# A minibinder against a Mesorhizobium helix-turn-helix protein

The target was a helix-turn-helix domain-containing protein from an unclassified Mesorhizobium, or possibly one domain of it.

Target sequence: MEKAFGRFVRERREARRLNRAQMGTMVGLHETIFARYERAFSKLHATRLVHVCEILDCSPIEMIHFAAPHFFGQNRQEADDKLKLILRVLDMPASSASGLLNLVEGLAGANAGDDPGDR

Starting binder sequence: SPEERAELRELLEDFYAAGALTDEVYEALAAGDAIAVKDALQEWMREQHAAGRFNERDQIKQAIVNLYLDEFAGEPLDEEDEEILAELRRQYNQ

Predicted structure:
């Protein structure tokens, strides 16, 4: 798992066309210390993880999906679909997110409260 | 080692004098919280870059401190990290 997190960070850094010196400067670390985290992510504590994600303009949930997709689904398609849904929800205006939440809760409540009478 | 501990102390005192470490962070380190020091140095370095006061020597010192704090916290340095530390110390003493 720790190497998957490091690969994620490296891939997103490279996609942004940032070298390790540039990334280190933005994060506030010497480039060799940043490279060390790409090699062995397990040495990266939560505060640095959040900050790295902020610099790379991505959500920590994307990193978790990359490293442990099984939390998102039983197969690759389901895990990818659920990540896309989560990211779309995170980008929604508050009113839209509230509306969607009400819709989803209404469907769950309707199923739970539906009791056809005998007769 | 005593020599490495003395070197770490000197580097931390330099950062303290530069304003990178507060008394609160120093007290946290004495209580065993090396992460507080790492976080403070990282934030200070970001601020120096944003203000145009960034310099390579401070980055080298920060890197050495990070490696020593990991080593003294019981996270032994692997072979690659030991090579990095040796090279950083060489650059710092030039």
């Amino acid at each position: 798992m720790e190497k998957a997190f490091g690969r994620f960070v490296r891939e997103r850094r490279e996609a942004r066309r940032l070298n390790r010196a540039q990334m280190g400067t933005m994060v506030g670390l010497h480039e060799t210390i940043f490279a060390r985290y790409e090699r062995a992510f397990s040495k990266l504590h939560a505060t640095r993880l959040v900050h790295v994600c902020e610099i790379l303009d991505c959500s920590p949930i994307e990193m978790i999906h990359f490293a442990a997709p099984h939390f998102f689904g039983q197969n690759r398609q389901e895990a990818d679909d659920k990540l896309k849904l989560i990211l779309r929800v995170l980008d929604m205006p508050a009113s839209s997110a509230s509306g969607l939440l009400n819709l989803v809760e209404g469907l769950a409540g309707a199923n739970a409260g539906d009791d056809p009478g005998d007769r | 080692s005593p020599e490495e501990r003395a070197e770490l102390r000197e580097l931390l005192e330099d950062f303290y004098a530069a304003g990178a470490l507060t008394d609160e962070v120093y007290e946290a380190l004495a209580a065993g919280d090396a992460i507080a020091v790492k976080d403070a140095l990282q934030e200070w370095m970001r601020e120096q870059h944003a203000a145009g006061r960034f310099n390579e020597r401070d980055q080298i010192k920060q890197a050495i401190v990070n490696l020593y704090l990991d080593e003294f916290a019981g996270e032994p340095l692997d072979e690659e990290d030991e090579e990095i530390l040796a090279e950083l110390r060489r650059q710092y003493n030039q």

All structures and effects on binding were estimates from structure prediction, and none was measured.

## The middle of the interface

The first mutant, with glutamine in place of the binder's Arg46 and proline in place of Ala63, was predicted to lose affinity relative to the starting design. Arg46, in the binder's third helix, had rested against target Val27, and Ala63, in the fourth, against target His30 and Ile33. The mutant could not be placed reliably. Proline tends to disrupt helices, but neither mutation was tested alone.

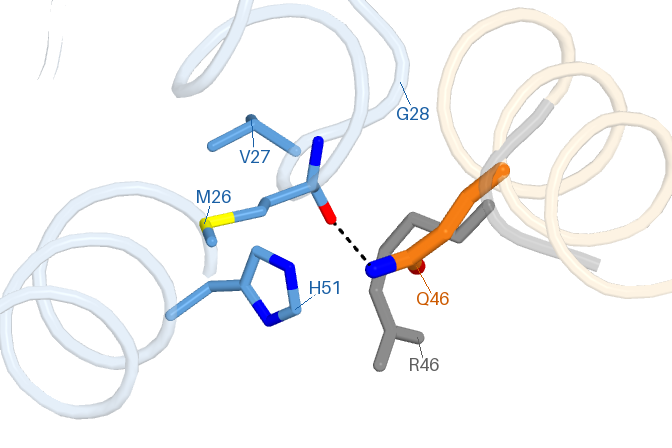
Glutamine in place of Arg46 near target Val27 and His51, with the old side chain gray, the new one orange and target residues blue. In every panel, a dashed line is a polar contact in that particular model; the text goes by what most predictions agree on, which may be fewer bonds.

With asparagine in place of Ala63 as the sole mutation, the modelled association again deteriorated, and the binding geometry was uncertain. A larger, polar side chain probably fitted poorly where alanine's methyl group had met target His30 and Ile33.

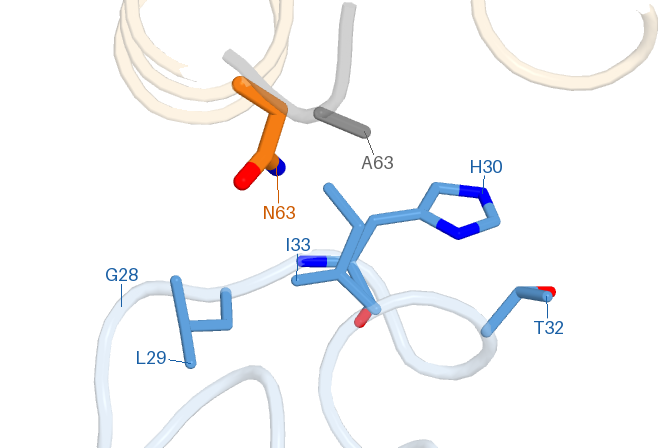
Asparagine in place of Ala63, with target His30 and Ile33.

Glutamate in place of Arg46 and glycine in place of Ala63 produced looser predicted binding than the starting design, with no dependable pose. Glycine removed the methyl group and generally weakens helices, while glutamate reversed the charge beside target Val27. Either could have been responsible.

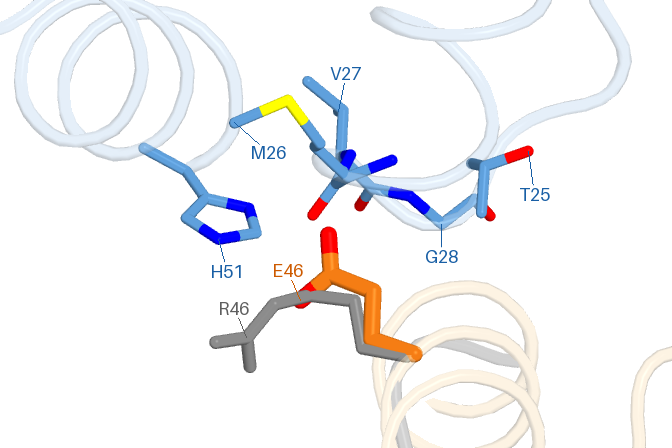
Glutamate in place of Arg46, laid onto the earlier design's pose near target Val27 and His51.

Serine in place of Gln42, in the binder's third helix, brought a large predicted gain in affinity, and this mutant became the current lead. Glutamine had touched target Val27, Gly28, Leu29 and Arg48, with hydrogen bonds to the Val27 backbone and to Arg48 and His51. Serine sat against target Gly28, bonded to its backbone and kept a bond to Arg48. Binder Arg46 took over the bond to the Val27 backbone, while binder Lys38 and Gln62 each lost a contact. Since position 42 now touched fewer residues, a short side chain may simply have let the helix settle better against the target's loop.

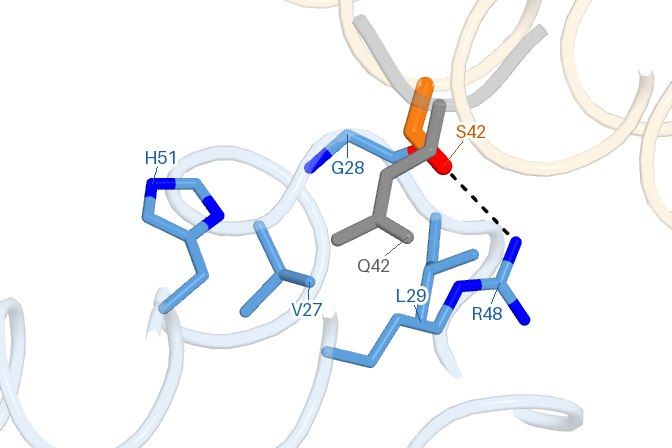
Serine in place of Gln42, with target Val27, Gly28, Leu29, Arg48 and His51.

The mutant with tyrosine in place of both Ser42 and Asn66 was expected to lose much of the current lead's affinity. Both binder residues had hydrogen-bonded to target Arg48, from the third and fourth helices respectively. No trustworthy complex emerged. Two aromatic rings may have overcrowded this site, though their separate effects were unknown.

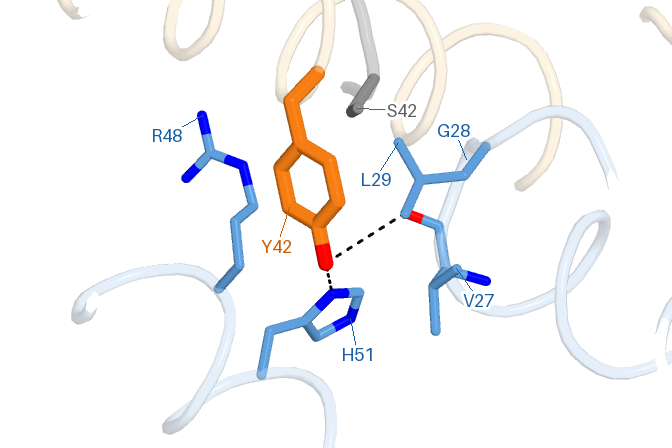
Tyrosine in place of Ser42, with target Gly28 and Arg48.

## The third helix and its neighbours

With tyrosine in place of His49, the computed association weakened. Both side chains lay against target Thr25, near the end of the binder's third helix. The larger ring found no new partner, and the contacts did not explain the decline.

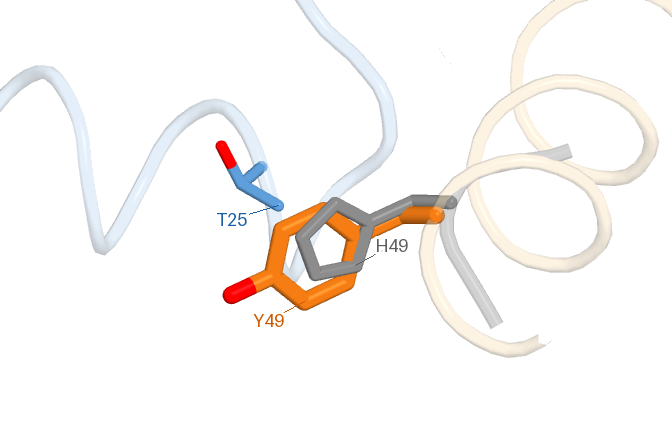
Tyrosine in place of His49, with target Thr25.

Glutamine in place of Ser42 and lysine in place of His49 produced far looser predicted binding than the current lead. The binder's position was no longer well defined. The result agreed with the earlier preference for serine beside target Gly28, although trading a ring for a flexible cation at target Thr25 may also have contributed.

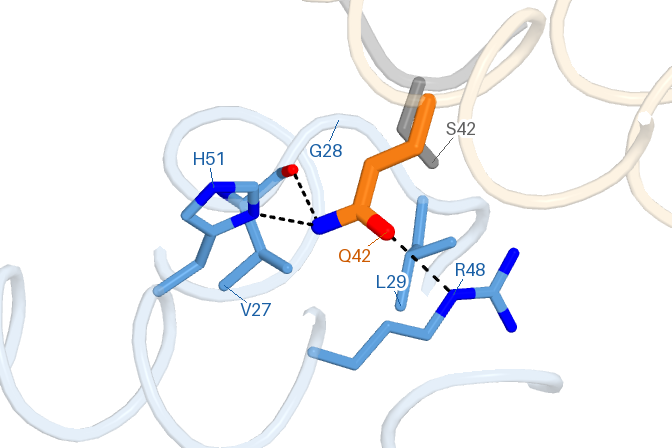
Glutamine in place of Ser42, with target Val27, Gly28 and Arg48.

## Around the target's Arg48 and Val27

Aspartate in place of Asn66 gave a predicted affinity gain, and the mutant became the current lead, with Ser42 retained. The hydrogen bond to target Arg48 became a salt bridge, and aspartate also touched target Ile33. Because the two side chains are almost the same size, complementary charge was the likely benefit. Elsewhere, binder Asp78 gained a salt bridge to target Lys43. The mutant advanced even though binder Lys38 came close to the similarly charged Arg48 and binder Gln62 lost its bond to the target's Gly28 backbone.

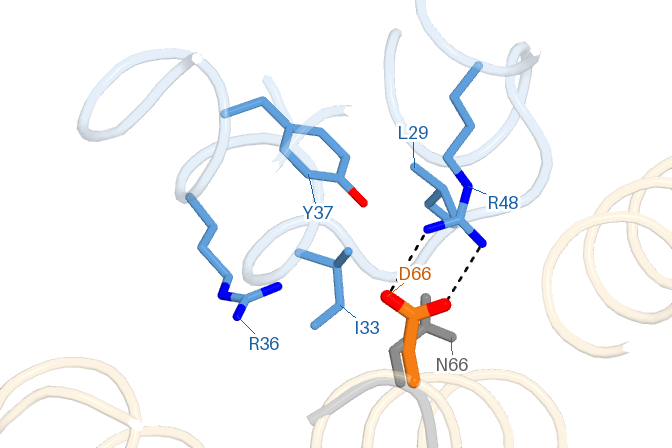
Aspartate in place of Asn66, with target Ile33 and Arg48.

The mutant with methionine in place of Arg46 and asparagine in place of Ile84 was predicted to lose affinity. Methionine still lay against target Val27 and His51, but gave up arginine's contact with Met26 and its bond to the Val27 backbone. In the binder's fifth helix, Ile84 had only grazed target Thr32 and Arg39, whereas asparagine rested on Thr32. Binder Asp78 and Asp81 both lost their salt bridges to target Lys43, though Asp78 gained one to Arg39. This mutant alone could not show which mutation mattered.

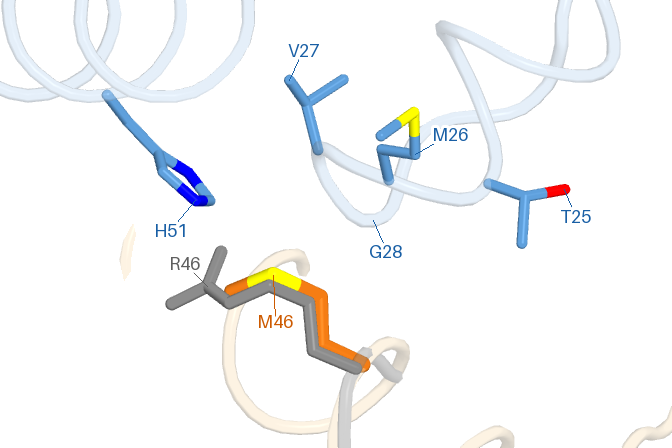
Methionine in place of Arg46, with target Met26, Val27 and His51.

With glutamate in place of Ala63, the modelled association deteriorated sharply, and no reliable pose was found. Like asparagine, glutamate probably demanded more room than target His30 and Ile33 allowed, and it brought a charge to a partly nonpolar surface.

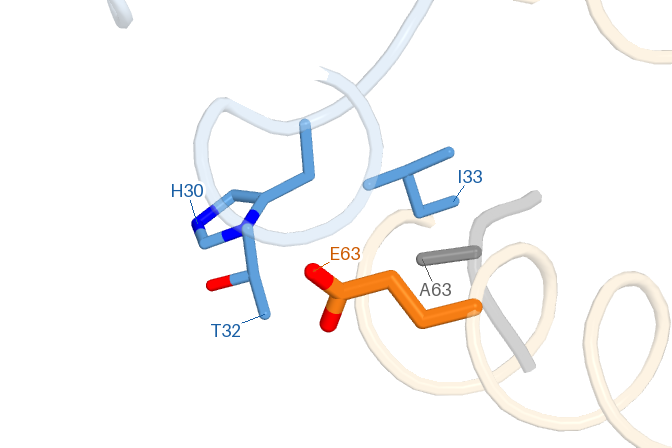
Glutamate in place of Ala63, with target His30, Thr32 and Ile33.

Glutamate in place of Asp39 and isoleucine in place of Arg46, both in the binder's third helix, produced much looser predicted binding than the current lead. Aspartate had hydrogen-bonded to target His45 and Thr47. The longer glutamate touched both but bonded only to Thr47. Isoleucine met target Met26, Val27 and Gly28, but lacked arginine's backbone bond and its contact with His51. The bridge from binder Asp78 to target Lys43 also disappeared. Altered reach at either position might have accounted for the loss.

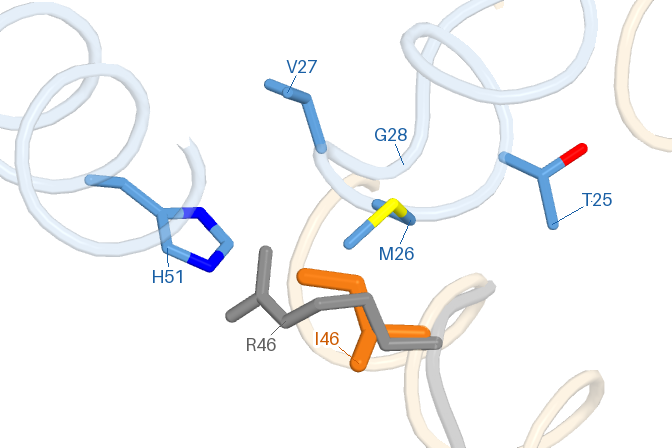
Isoleucine in place of Arg46, with target Met26, Val27, Gly28 and His51.

## Along the fourth helix

Phenylalanine in place of Leu11, together with asparagine in place of Gln59, yielded a predicted gain in affinity. Both mutations joined Ser42 and Asp66 in the current lead. Position 11, in the binder's first helix, had no persistent target contact before or after. Asparagine kept glutamine's contact with target His30 but lost its packing and backbone bond at Leu29, while binder Gln62 left Leu29 and regained its bond to the target's Gly28 backbone. The contacts offered no clear explanation, and neither mutation could be credited separately.

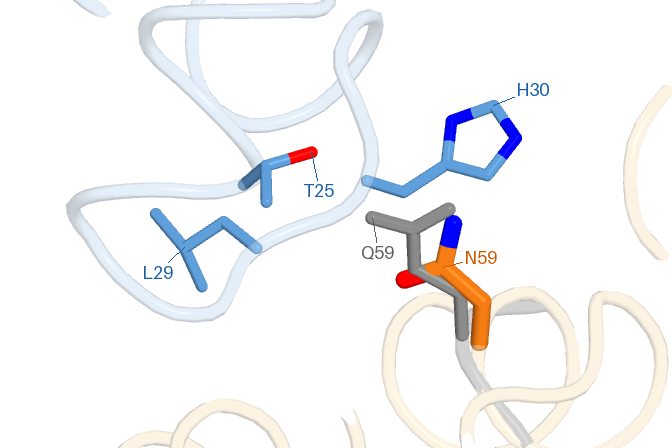
Asparagine in place of Gln59, with target Leu29 and His30.

The mutant with arginine in place of Ala63 was expected to lose affinity heavily, and its placement was uncertain. Neutral, negative and positive side chains larger than alanine had now all fared worse against target His30 and Ile33, which suggested a limit on space more than a preference for charge.

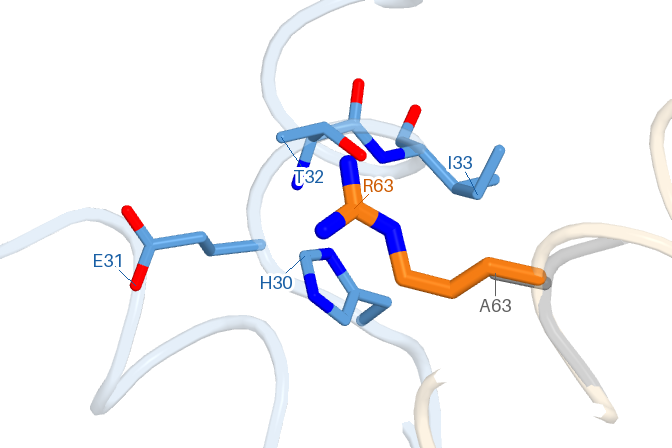
Arginine in place of Ala63, laid onto the earlier design's pose beside target His30 and Ile33.

With tyrosine in place of Leu67, the computed association fell off steeply, leaving no credible pose. Leucine, one helical turn beyond binder Ala63, had nestled against target Ile33 and Arg36. A longer, rigid ring with a polar tip was probably a poor match for that space.

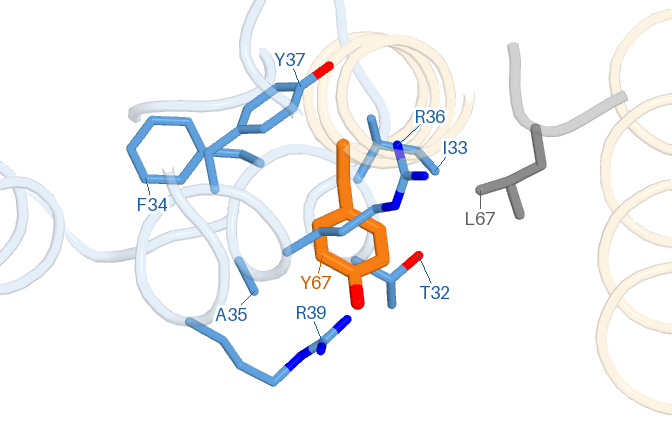
Tyrosine in place of Leu67, laid onto the earlier design's pose near target Ile33 and Arg36.

Glutamate in place of Ile60 and serine in place of Asp66 produced far looser predicted binding than the current lead. Binder position 60 only brushed target His30 in either form, but Ser66 lost the salt bridge to target Arg48 and made no lasting contact. Binder Lys38 also drew away from target His45 and Arg48. The missing bridge was a plausible cause, given aspartate's earlier advantage, although Glu60 could have disturbed the binder's own fold.

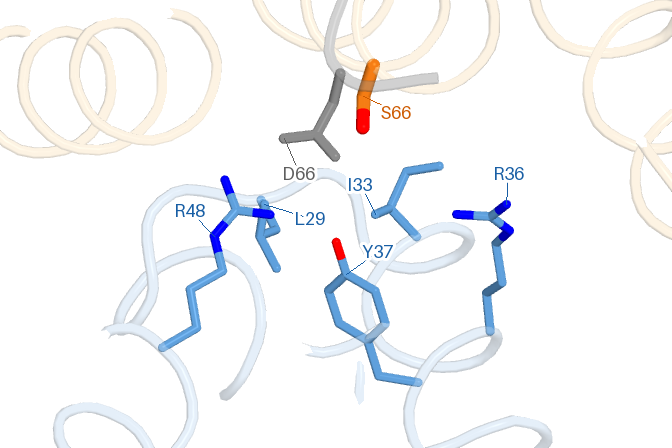
Serine in place of Asp66, with target Ile33 and Arg48.

## The fifth and third helices

Aspartate in place of Glu80, in the binder's fifth helix, left predicted affinity about level, and the current lead was kept. Glutamate had lain against target Arg39 and formed a salt bridge with it, whereas the shorter aspartate scarcely reached it. That bridge appeared dispensable, perhaps because other acidic binder residues also served Arg39.

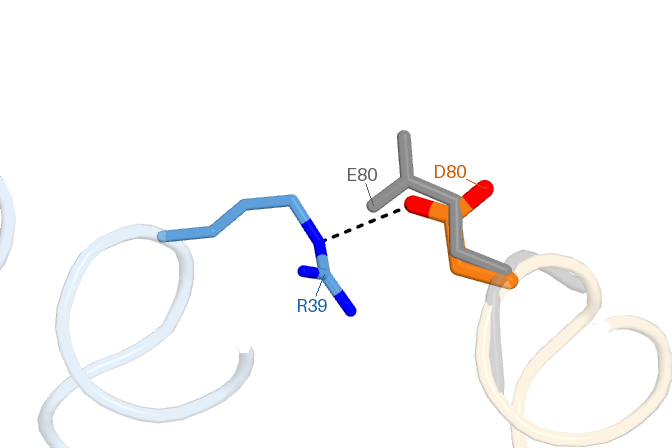
Aspartate in place of Glu80, with target Arg39.

The mutant with only methionine in place of Arg46 was predicted to keep roughly the current lead's affinity, and it was not carried forward. Methionine preserved the contacts with target Val27 and His51 and added Gly28. Arginine's bond to the Val27 backbone vanished, as did binder Ser42's bonds to target Gly28 and Arg48, so shape may have mattered more here than those bonds. The result also cast suspicion on Asn84 in the earlier methionine mutant, although the lead had changed since then.

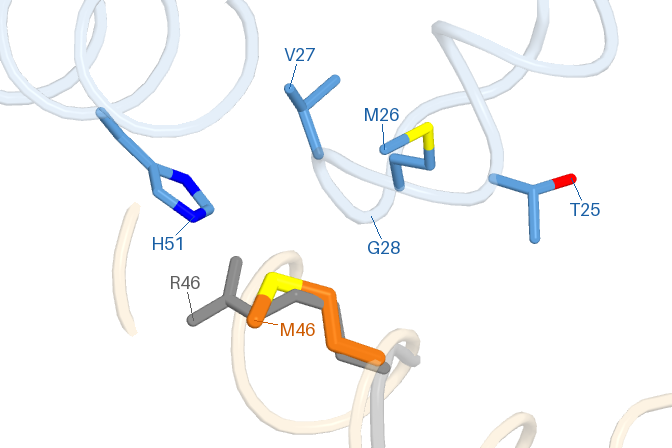
Methionine in place of Arg46, with target Val27, Gly28 and His51.

With serine in place of Asp81, the modelled association deteriorated, and the current lead stood. From the binder's fifth helix, aspartate had formed salt bridges with target Arg36, Arg39 and Lys43. Serine offered only a hydrogen bond to Arg36, and binder Asp78 lost its bridge to Lys43. A negative charge central to this basic cluster seemed more valuable than the outlying one at position 80.

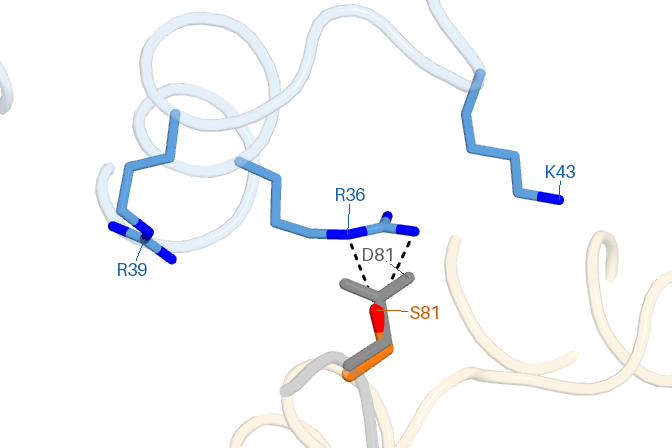
Serine in place of Asp81, with target Arg36, Arg39 and Lys43.

## The interface as a whole

The best design carried Phe11, Ser42, Asn59 and Asp66. It had a confidently modelled interface and was predicted to bind far better than the starting design.

Final binder sequence: SPEERAELREFLEDFYAAGALTDEVYEALAAGDAIAVKDALSEWMREQHAAGRFNERDNIKQAIVDLYLDEFAGEPLDEEDEEILAELRRQYNQ

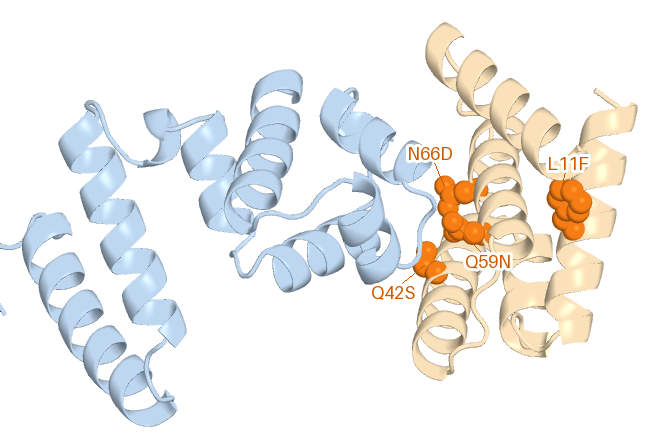
The final complex, with the target pale blue, the binder pale orange and the side chains that differ from the start as orange spheres.

The predictions favored compact side chains in the middle of the interface: serine at binder position 42 against target Gly28, alanine at 63 against target His30 and Ile33, and leucine at 67 against target Ile33 and Arg36. They also favored well-placed negative charge, with binder Asp66 facing target Arg48 and binder Asp81 facing target Arg36, Arg39 and Lys43. Binder Asp70 and Asp78 added salt bridges but were never varied.

Binder position 46 accepted a long, unbranched arginine or methionine along target Val27 and His51, and position 80 accepted either acid. Histidine was preferred to tyrosine at 49. Support for binder Asp39, Phe11 and Asn59 came only from paired mutations.

The predictions argued against enlarging binder positions 42, 63 or 67, and against removing the charge at 66 or 81. Proline and glycine at 63, tested only alongside other mutations, gave no reason to abandon alanine.